The target is a thioesterase from Ferrovibrio, and the binding site is the exposed face of its β-sheet, together with the loops along the rim.

Target sequence: MTFDPAAAGWKQRSGQGPFTREVGPIWVKREKDGADGSAYALLAEERHTNSRGVVHGGMLMTLADHVLGWMVWDAVDRVACATVSLNNQFIAAVKPGDFLEMRGRIVRQTRSLIFIHGAATVGDRTVLTAEGIWKVLGQG

The starting design is a 68-residue minibinder: SERAIRRGARRLFRDRAEALARDPAIGFTEDEKRAVRLAYAEIGEELGALIVRRARRIARGEDSPEVN

The predicted pose of the binder on its target:
Amino acid sequence: MTFDPAAAGWKQRSGQGPFTREVGPIWVKREKDGADGSAYALLAEERHTNSRGVVHGGMLMTLADHVLGWMVWDAVDRVACATVSLNNQFIAAVKPGDFLEMRGRIVRQTRSLIFIHGAATVGDRTVLTAEGIWKVLGQG
Amino acid sequence: SERAIRRGARRLFRDRAEALARDPAIGFTEDEKRAVRLAYAEIGEELGALIVRRARRIARGEDSPEVN
Repeated sequence: MTFDPAAAGWKQRSGQGPFTREVGPIWVKREKDGADGSAYALLAEERHTNSRGVVHGGMLMTLADHVLGWMVWDAVDRVACATVSLNNQFIAAVKPGDFLEMRGRIVRQTRSLIFIHGAATVGDRTVLTAEGIWKVLGQG
Repeated sequence: SERAIRRGARRLFRDRAEALARDPAIGFTEDEKRAVRLAYAEIGEELGALIVRRARRIARGEDSPEVN
């Protein structure tokens, strides 16, 4: 029986674009207030794996980019932003069937920059950390 | 050692912050450079602590050393 995120209280995030729909769906659950207060998730499947049968590092990076980018976008009330930097640390392997959850924290926000740090987990096991810098474009 | 792990994570993020702060193509202001350095110092501490916790779990047989 396949794990059902909807039965566990997760919802599919609306407004996902064509690339996101190809690799997703990406699930969301609100856990606390604030732009960084939601958890995001991906149910890992065979189609996400590399030749060794573990989830491809690029797929993990894709998840991190979506999740952290959405948190930043929400934090600036959906004003246009550009990614300045996004880096990842691959901590542990992810396998098909794993329910990969990602949470983040806005570390610092200035008028022009948002600094965010996140971690992806399977259960209590951290599998990836990510950090990024976004620049706010629409506030002149 | 755990001290070495923490020291390595701090150095990694300090070096990343300096590379970003000095990048002329990005062109950070002085206030932005300060923000980069402060944010990355905090992230480096968090990563160091996380790696130490994982290393302890591996040593107890509660986690696997396998990575992607």

Two binder helices lie across the sheet. Helix 1 meets the target strand carrying Ser85, Asn87 and Gln89. Helix 2 runs from the target's hydrophobic Leu113 and Phe115, past Arg105, His117 and Glu131, to Ile91, and the binder's tail reaches the target loops around Val55 and Ala93. All structures and binding effects here are computed, not measured, and may be mistaken. Each trial is compared with the working design, the best variant up to that point.

The first trial is V36F, in helix 2, and predicted binding stays about the same. Val36 rests against the target's Phe115, as does the phenylalanine that replaces it. Nearby, however, the binder's Ala35, Tyr40 and Ile43 lose their respective contacts with target Phe115, Ile133 and Val107. The larger ring seems to fit only at its neighbours' expense, and valine stays.

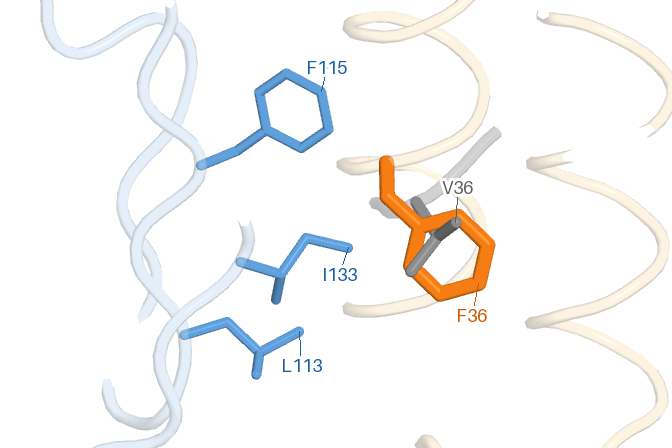
V36F is shown with the old side chain in gray, the new one in orange, and target residues Leu113, Phe115 and Ile133 in blue. These views use one predicted model apiece and draw its polar contacts as dashes; the text follows the consensus of the predictions, so the two can differ.

L38V, also in helix 2, makes no real difference to predicted binding. Leu38 lies against the target's Arg108, which the shorter valine hardly reaches. That contact apparently contributes little, and the edit is not kept.

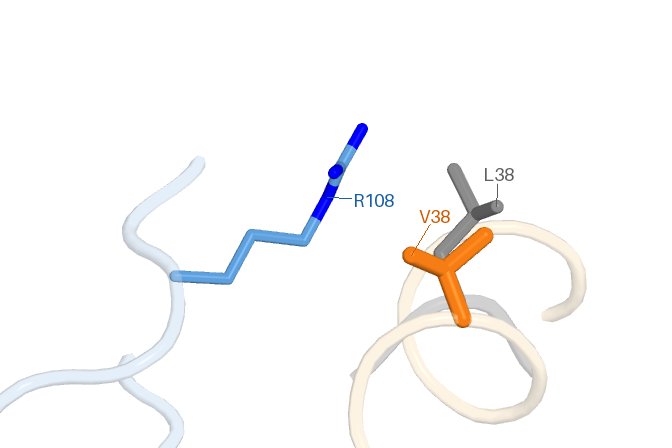
L38V is shown beside the target's Arg108.

With E66R, a charge reversal in the tail, the design is predicted to bind about as well as before. Glu66 sits against target Ala93, shares a backbone hydrogen bond with it, and forms a salt bridge with target Lys95. Arginine gives these up and brings its positive charge near the target's Arg52. The contacts look poorer and do not explain the even result. Glu66 remains.

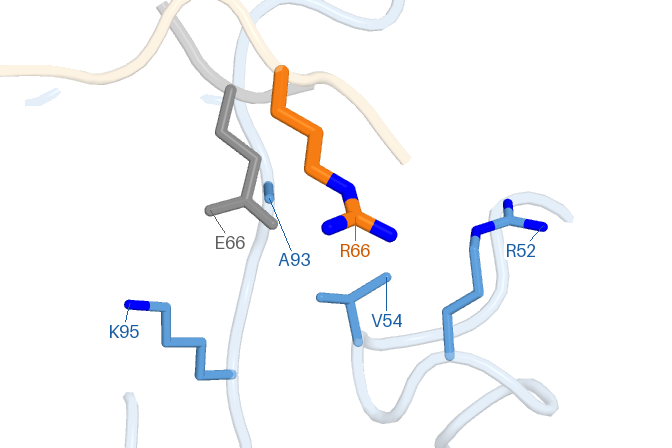
E66R appears with target residues Arg52, Val54, Ala93 and Lys95.

F13M, in helix 1, is predicted to bind far better. Phe13 presses on the target's Gln89 and Glu131, whereas methionine keeps only Glu131. Elsewhere, binder Arg57 settles against target Asp124, and binder Leu47 leaves Gln89. These shifts do not by themselves account for so large a gain. Possibly a slender, flexible side chain fits this polar patch more easily than a rigid aromatic ring. F13M enters the working design.

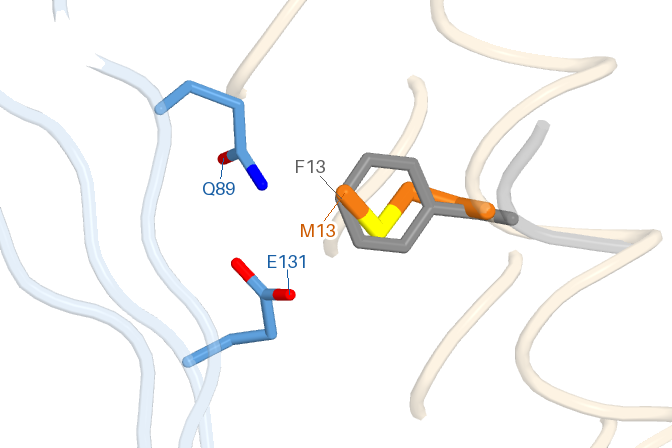
F13M is shown facing the target's Gln89 and Glu131.

The tail edit D63N gives a design that is predicted to bind worse. In the working design, Asp63 lies against the target's Arg125 and forms a salt bridge with it. Asparagine is similar in size but uncharged, and holds no lasting contact with the target. Binder Glu46 also stops packing against target His117. The negative charge probably helps keep this part of the tail near Arg125, and the edit is dropped.

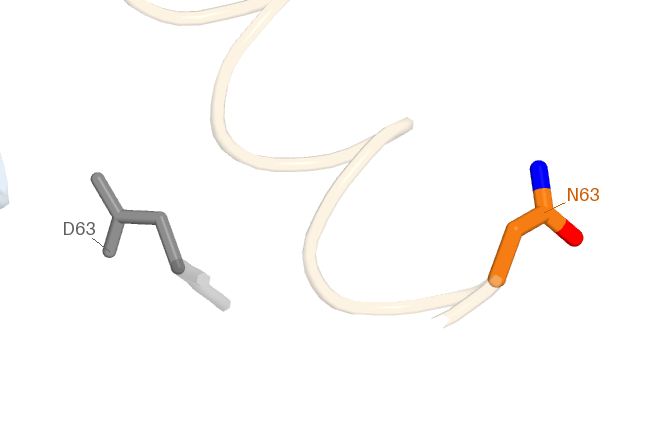
D63N is shown with the old binder laid onto the new pose.

Next comes L50I, in helix 2, which is predicted to bind better. Leu50 only grazes the target's His117, Ala119, Thr126 and Thr129, while isoleucine sits firmly on both threonines. Isoleucine branches closer to the backbone, which may put its bulk where these short target side chains can meet it. The gain comes even though binder Asp63 loses its salt bridge to target Arg125, so that bridge is not indispensable. L50I is carried forward.

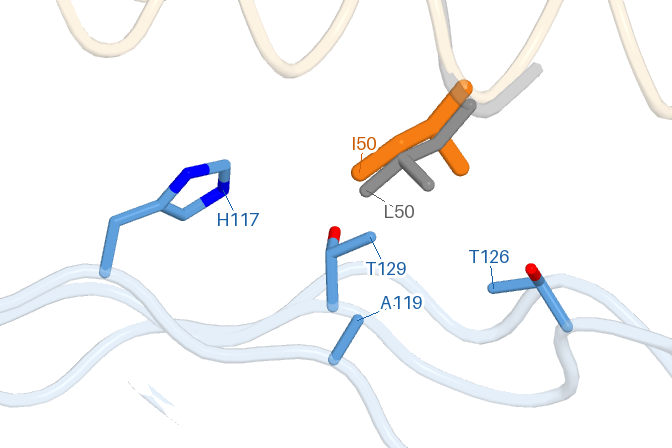
L50I appears among target residues His117, Ala119, Thr126 and Thr129.

One position along, I51L makes the opposite swap, and this design is also predicted to bind better. Ile51 has no consistent contact with the target, and leucine just brushes the target's Ile91. So light a touch hardly explains the result, although leucine's greater preference for helices may contribute. The working design takes up I51L.

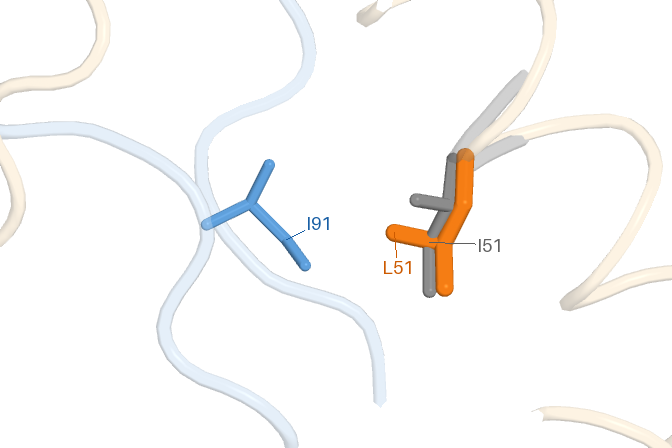
I51L is shown near the target's Ile91.

L12S, in helix 1, leaves predicted binding essentially unchanged. Leu12 leans on the target's Gln89, and the small, polar serine loses that contact. In the tail, Glu66 lets go of target Ala93, and Asn68 loses its hydrogen bond to the backbone of target Val55. None of these contacts appears critical. The working design keeps leucine.

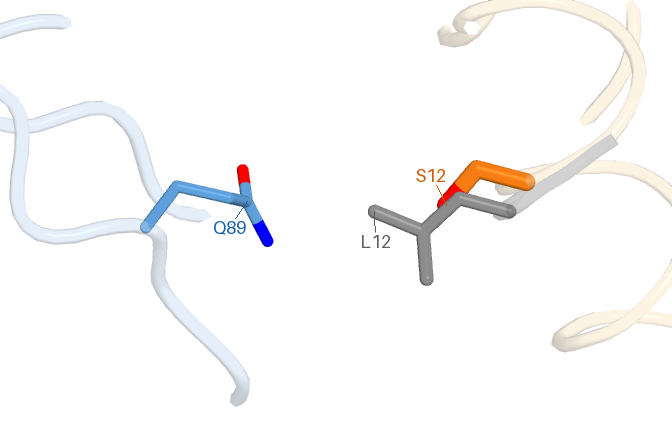
L12S is shown alongside the target's Gln89.

The next trial pairs R54Q in helix 2 with N68Q at the tip of the tail, and is predicted to bind neither better nor worse. Arg54 lies on target Ile91 and hydrogen-bonds to its backbone, while Asn68 bonds to the backbone of target Val55, Ala93 and Val94. Both glutamines make only glancing contacts. Meanwhile binder Leu51 closes in on Ile91, and binder Glu66 no longer packs against Ala93. The new leucine contact may offset some losses, but the two edits cannot be judged separately. Neither is kept from this trial.

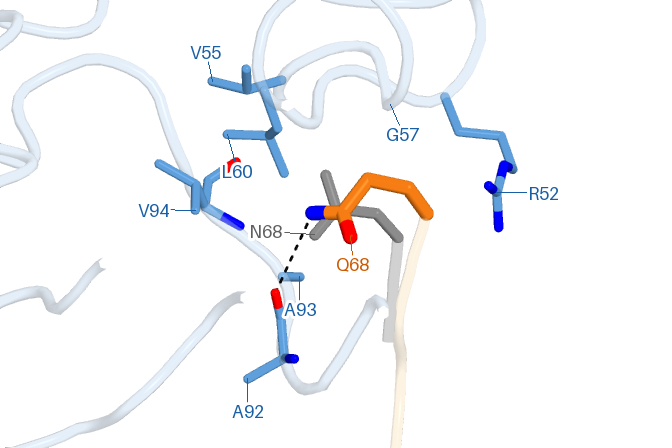
N68Q appears with target residues including Arg52, Val55, Ala93 and Val94.

With Y40I, in the middle of helix 2, the design is predicted to bind far worse. Tyr40 spans the target's Phe115, Glu131 and Ile133, whereas isoleucine scarcely reaches Ile133 alone. Farther off, binder Arg57 loses its packing against target Asp124, and binder Asn68 its bond to the backbone of target Val94. The long, flat ring likely fills a space over the sheet that a short, branched side chain cannot. Tyr40 stays.

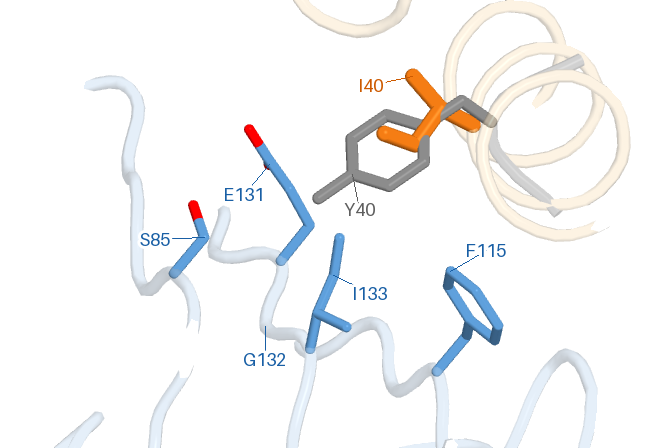
Y40I is shown over target residues including Phe115, Glu131 and Ile133.

Two tail edits, D63E and N68Q, together yield a design that is predicted to bind better. Glu63 rests on the target's Arg125 as the aspartate does, keeping the negative charge on a longer side chain. Gln68 retains the hydrogen bond to the backbone of target Val55, but exchanges the contacts with target Ala93 and Val94 for packing against Phe90. Binder Glu66 also releases Ala93, and binder Arg54 loses its bond to the backbone of target Ile91. The extra reach may let the tail settle more comfortably, though neither edit is tested alone and the credit belongs to the pair. Both join the working design.

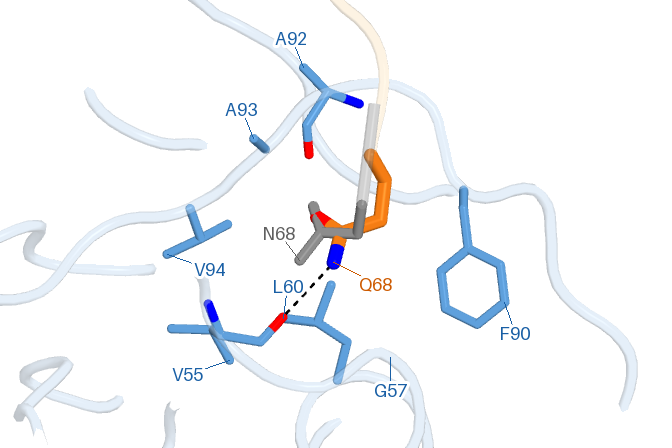
N68Q is shown among target residues including Val55, Phe90, Ala93 and Val94.

Predicted binding holds level with L47V, in helix 2. Leu47 sits on the target's Thr129, while valine only skims target Gln89, His117 and Thr129. The position seems to tolerate a smaller hydrophobic side chain without benefiting from it, so leucine remains.

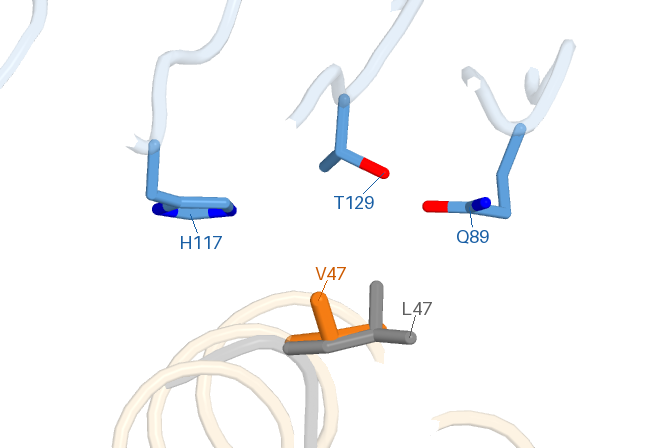
L47V appears with the target's Gln89, His117 and Thr129.

In helix 1, R16I is predicted to bind worse. Arg16 engages the target in several ways, lying against Asn87, hydrogen-bonding to Gln89 and forming a salt bridge with Glu131. Isoleucine has neither a charge nor a side-chain donor, and makes only faint contact with Asn87 and Glu131. This polar patch appears to call for a long, positively charged partner, and Arg16 is retained.

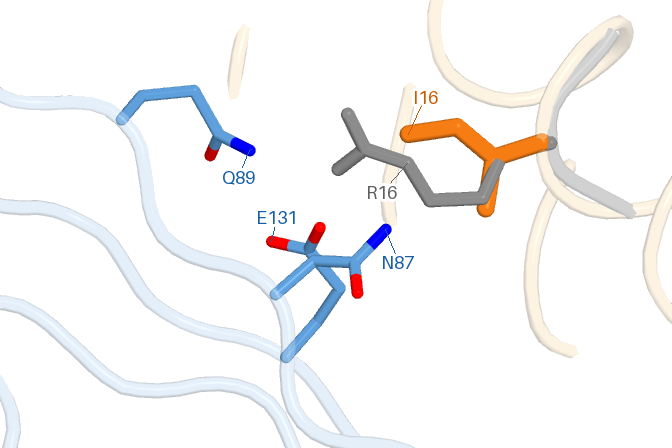
R16I is shown facing target residues Asn87, Gln89 and Glu131.

A35E, early in helix 2, has no appreciable effect on predicted binding. Ala35 touches the target's Phe115. Glutamate keeps that contact, reaches target Thr110 and forms a salt bridge with target Arg108. Salt bridges near the edge of an interface often do little more than repay the cost of taking their charges out of water, which may be the case here. The edit is set aside.

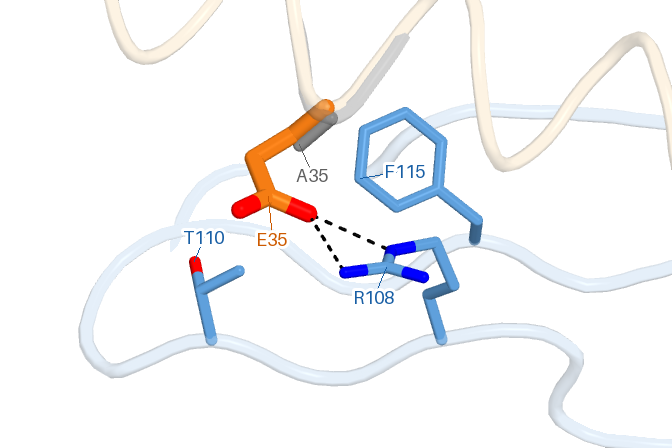
A35E appears beside the target's Arg108, Thr110 and Phe115.

When A35Q and I43L are made together in helix 2, the design is predicted to bind far worse. Gln35 trades the contact with target Phe115 for a hydrogen bond to target Arg108. Leu43 keeps the isoleucine's contacts with target His117 and Glu131 but loses Val107. Other contacts shift too: binder Glu42 leaves Val107 and pairs with Arg108, binder Leu38 comes off Arg108, binder Leu47 replaces Leu12 against target Gln89, and binder Arg54 regains its bond to target Ile91. Lost hydrophobic packing on Phe115 and Val107 is a plausible cause, but neither edit can be singled out. Both are discarded.

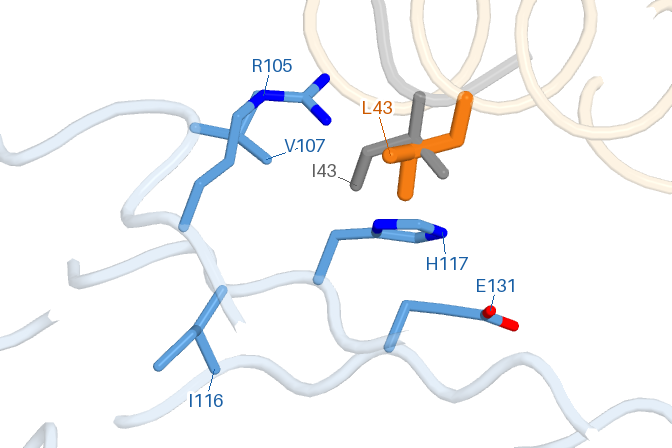
I43L is shown with target residues including Val107, His117 and Glu131.

The tail edit E66Q is predicted to bind much like the working design. Glu66 by now only brushes the target's Ile91 and Ala92, and glutamine does the same, while binder Val67 gains a contact with Ile91. As with E66R, the charge at this position seems to matter little. The edit is not adopted.

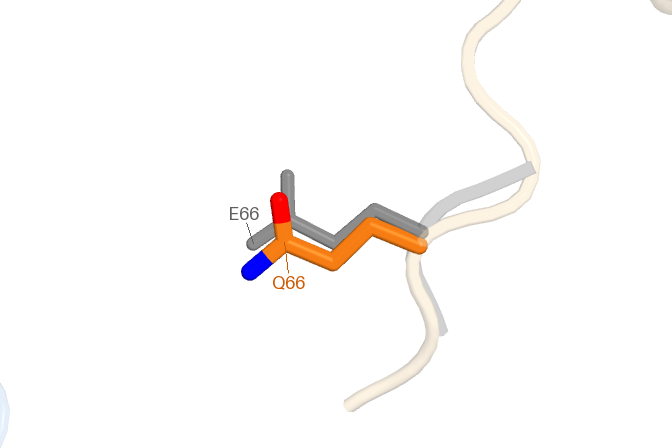
E66Q is shown in close-up on the binder.

R54K, late in helix 2, brings no clear change in predicted binding. Arginine and lysine both lie against the target's Ile91, and binder Val67 again picks up a contact there. Each side chain offers a long hydrocarbon stem, which may be why they are interchangeable beside a nonpolar residue. Arg54 stays.

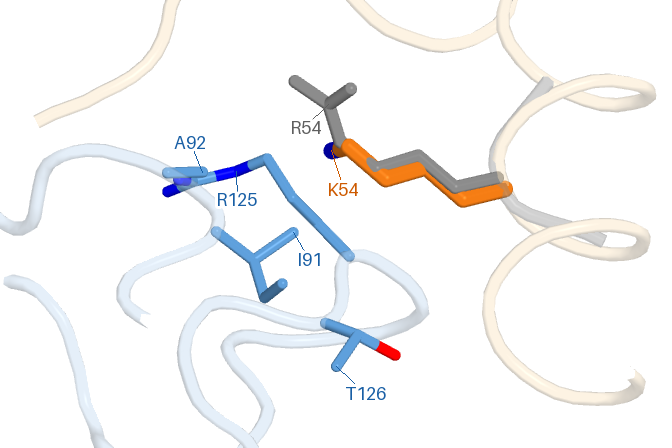
R54K appears with the target's Ile91, Ala92, Arg125 and Thr126.

With A35V, in helix 2, predicted binding again stays about the same. Valine keeps the alanine's contact with target Phe115 and adds target Arg108 and Thr110. Taken with A35E, this suggests that there is room at position 35 but little reward for filling it. Alanine is retained.

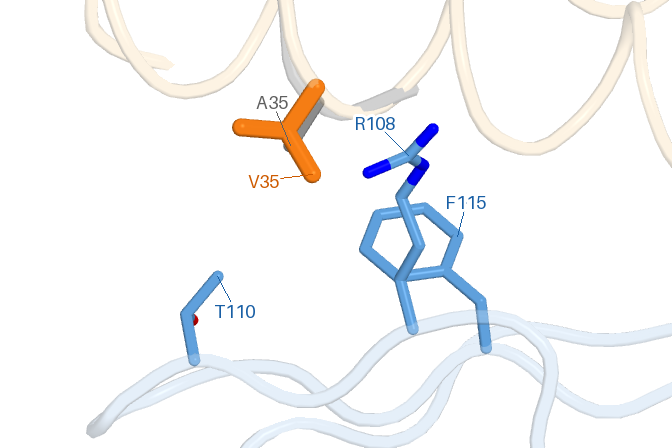
A35V is shown next to target residues Arg108, Thr110 and Phe115.

The best design overall carries F13M, L50I, I51L, D63E and N68Q. It is predicted to bind far better than the starting design, and its interface is modelled with confidence.

Final sequence: SERAIRRGARRLMRDRAEALARDPAIGFTEDEKRAVRLAYAEIGEELGAILVRRARRIARGEESPEVQ

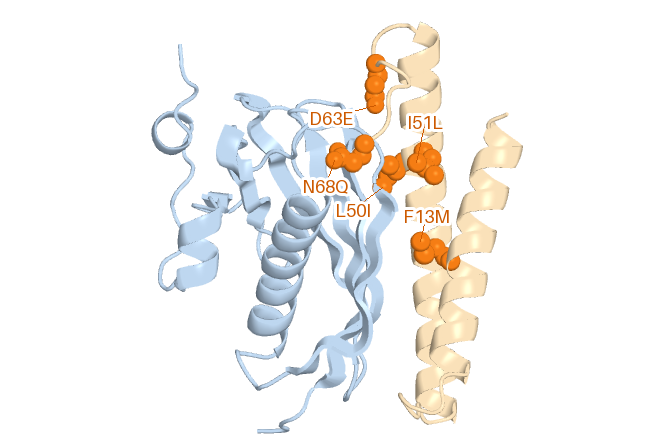
The whole final complex is shown with the target in pale blue, the binder in pale orange, and the side chains that differ from the start as orange spheres.

Against this target, the predictions favor a binder anchored on the middle of the sheet. They call for a large aromatic side chain at binder position 40, with tyrosine covering target Phe115, Glu131 and Ile133, and a long, positive one at 16, with arginine engaging target Asn87, Gln89 and Glu131. At binder position 13, flexible methionine is much preferred to phenylalanine. Along helix 2 they favor isoleucine at 50, over target Thr126 and Thr129, and leucine at 51, beside target Ile91. In the tail they favor an acidic residue at 63 near target Arg125, with the binder pair Glu63 and Gln68 faring best. The modelled interface also has salt bridges from binder Glu42 and Glu46 to target Arg105, and from binder Arg57 to target Asp124, though no edit tests them.

Binder positions 12, 35, 36, 38, 47, 54 and 66 accept the single edits tried without predicted gain, even when contacts are added. The changes the predictions advise against are putting a short, branched side chain in place of the binder's Tyr40 or Arg16, removing the charge at 63, and combining glutamine at 35 with leucine at 43.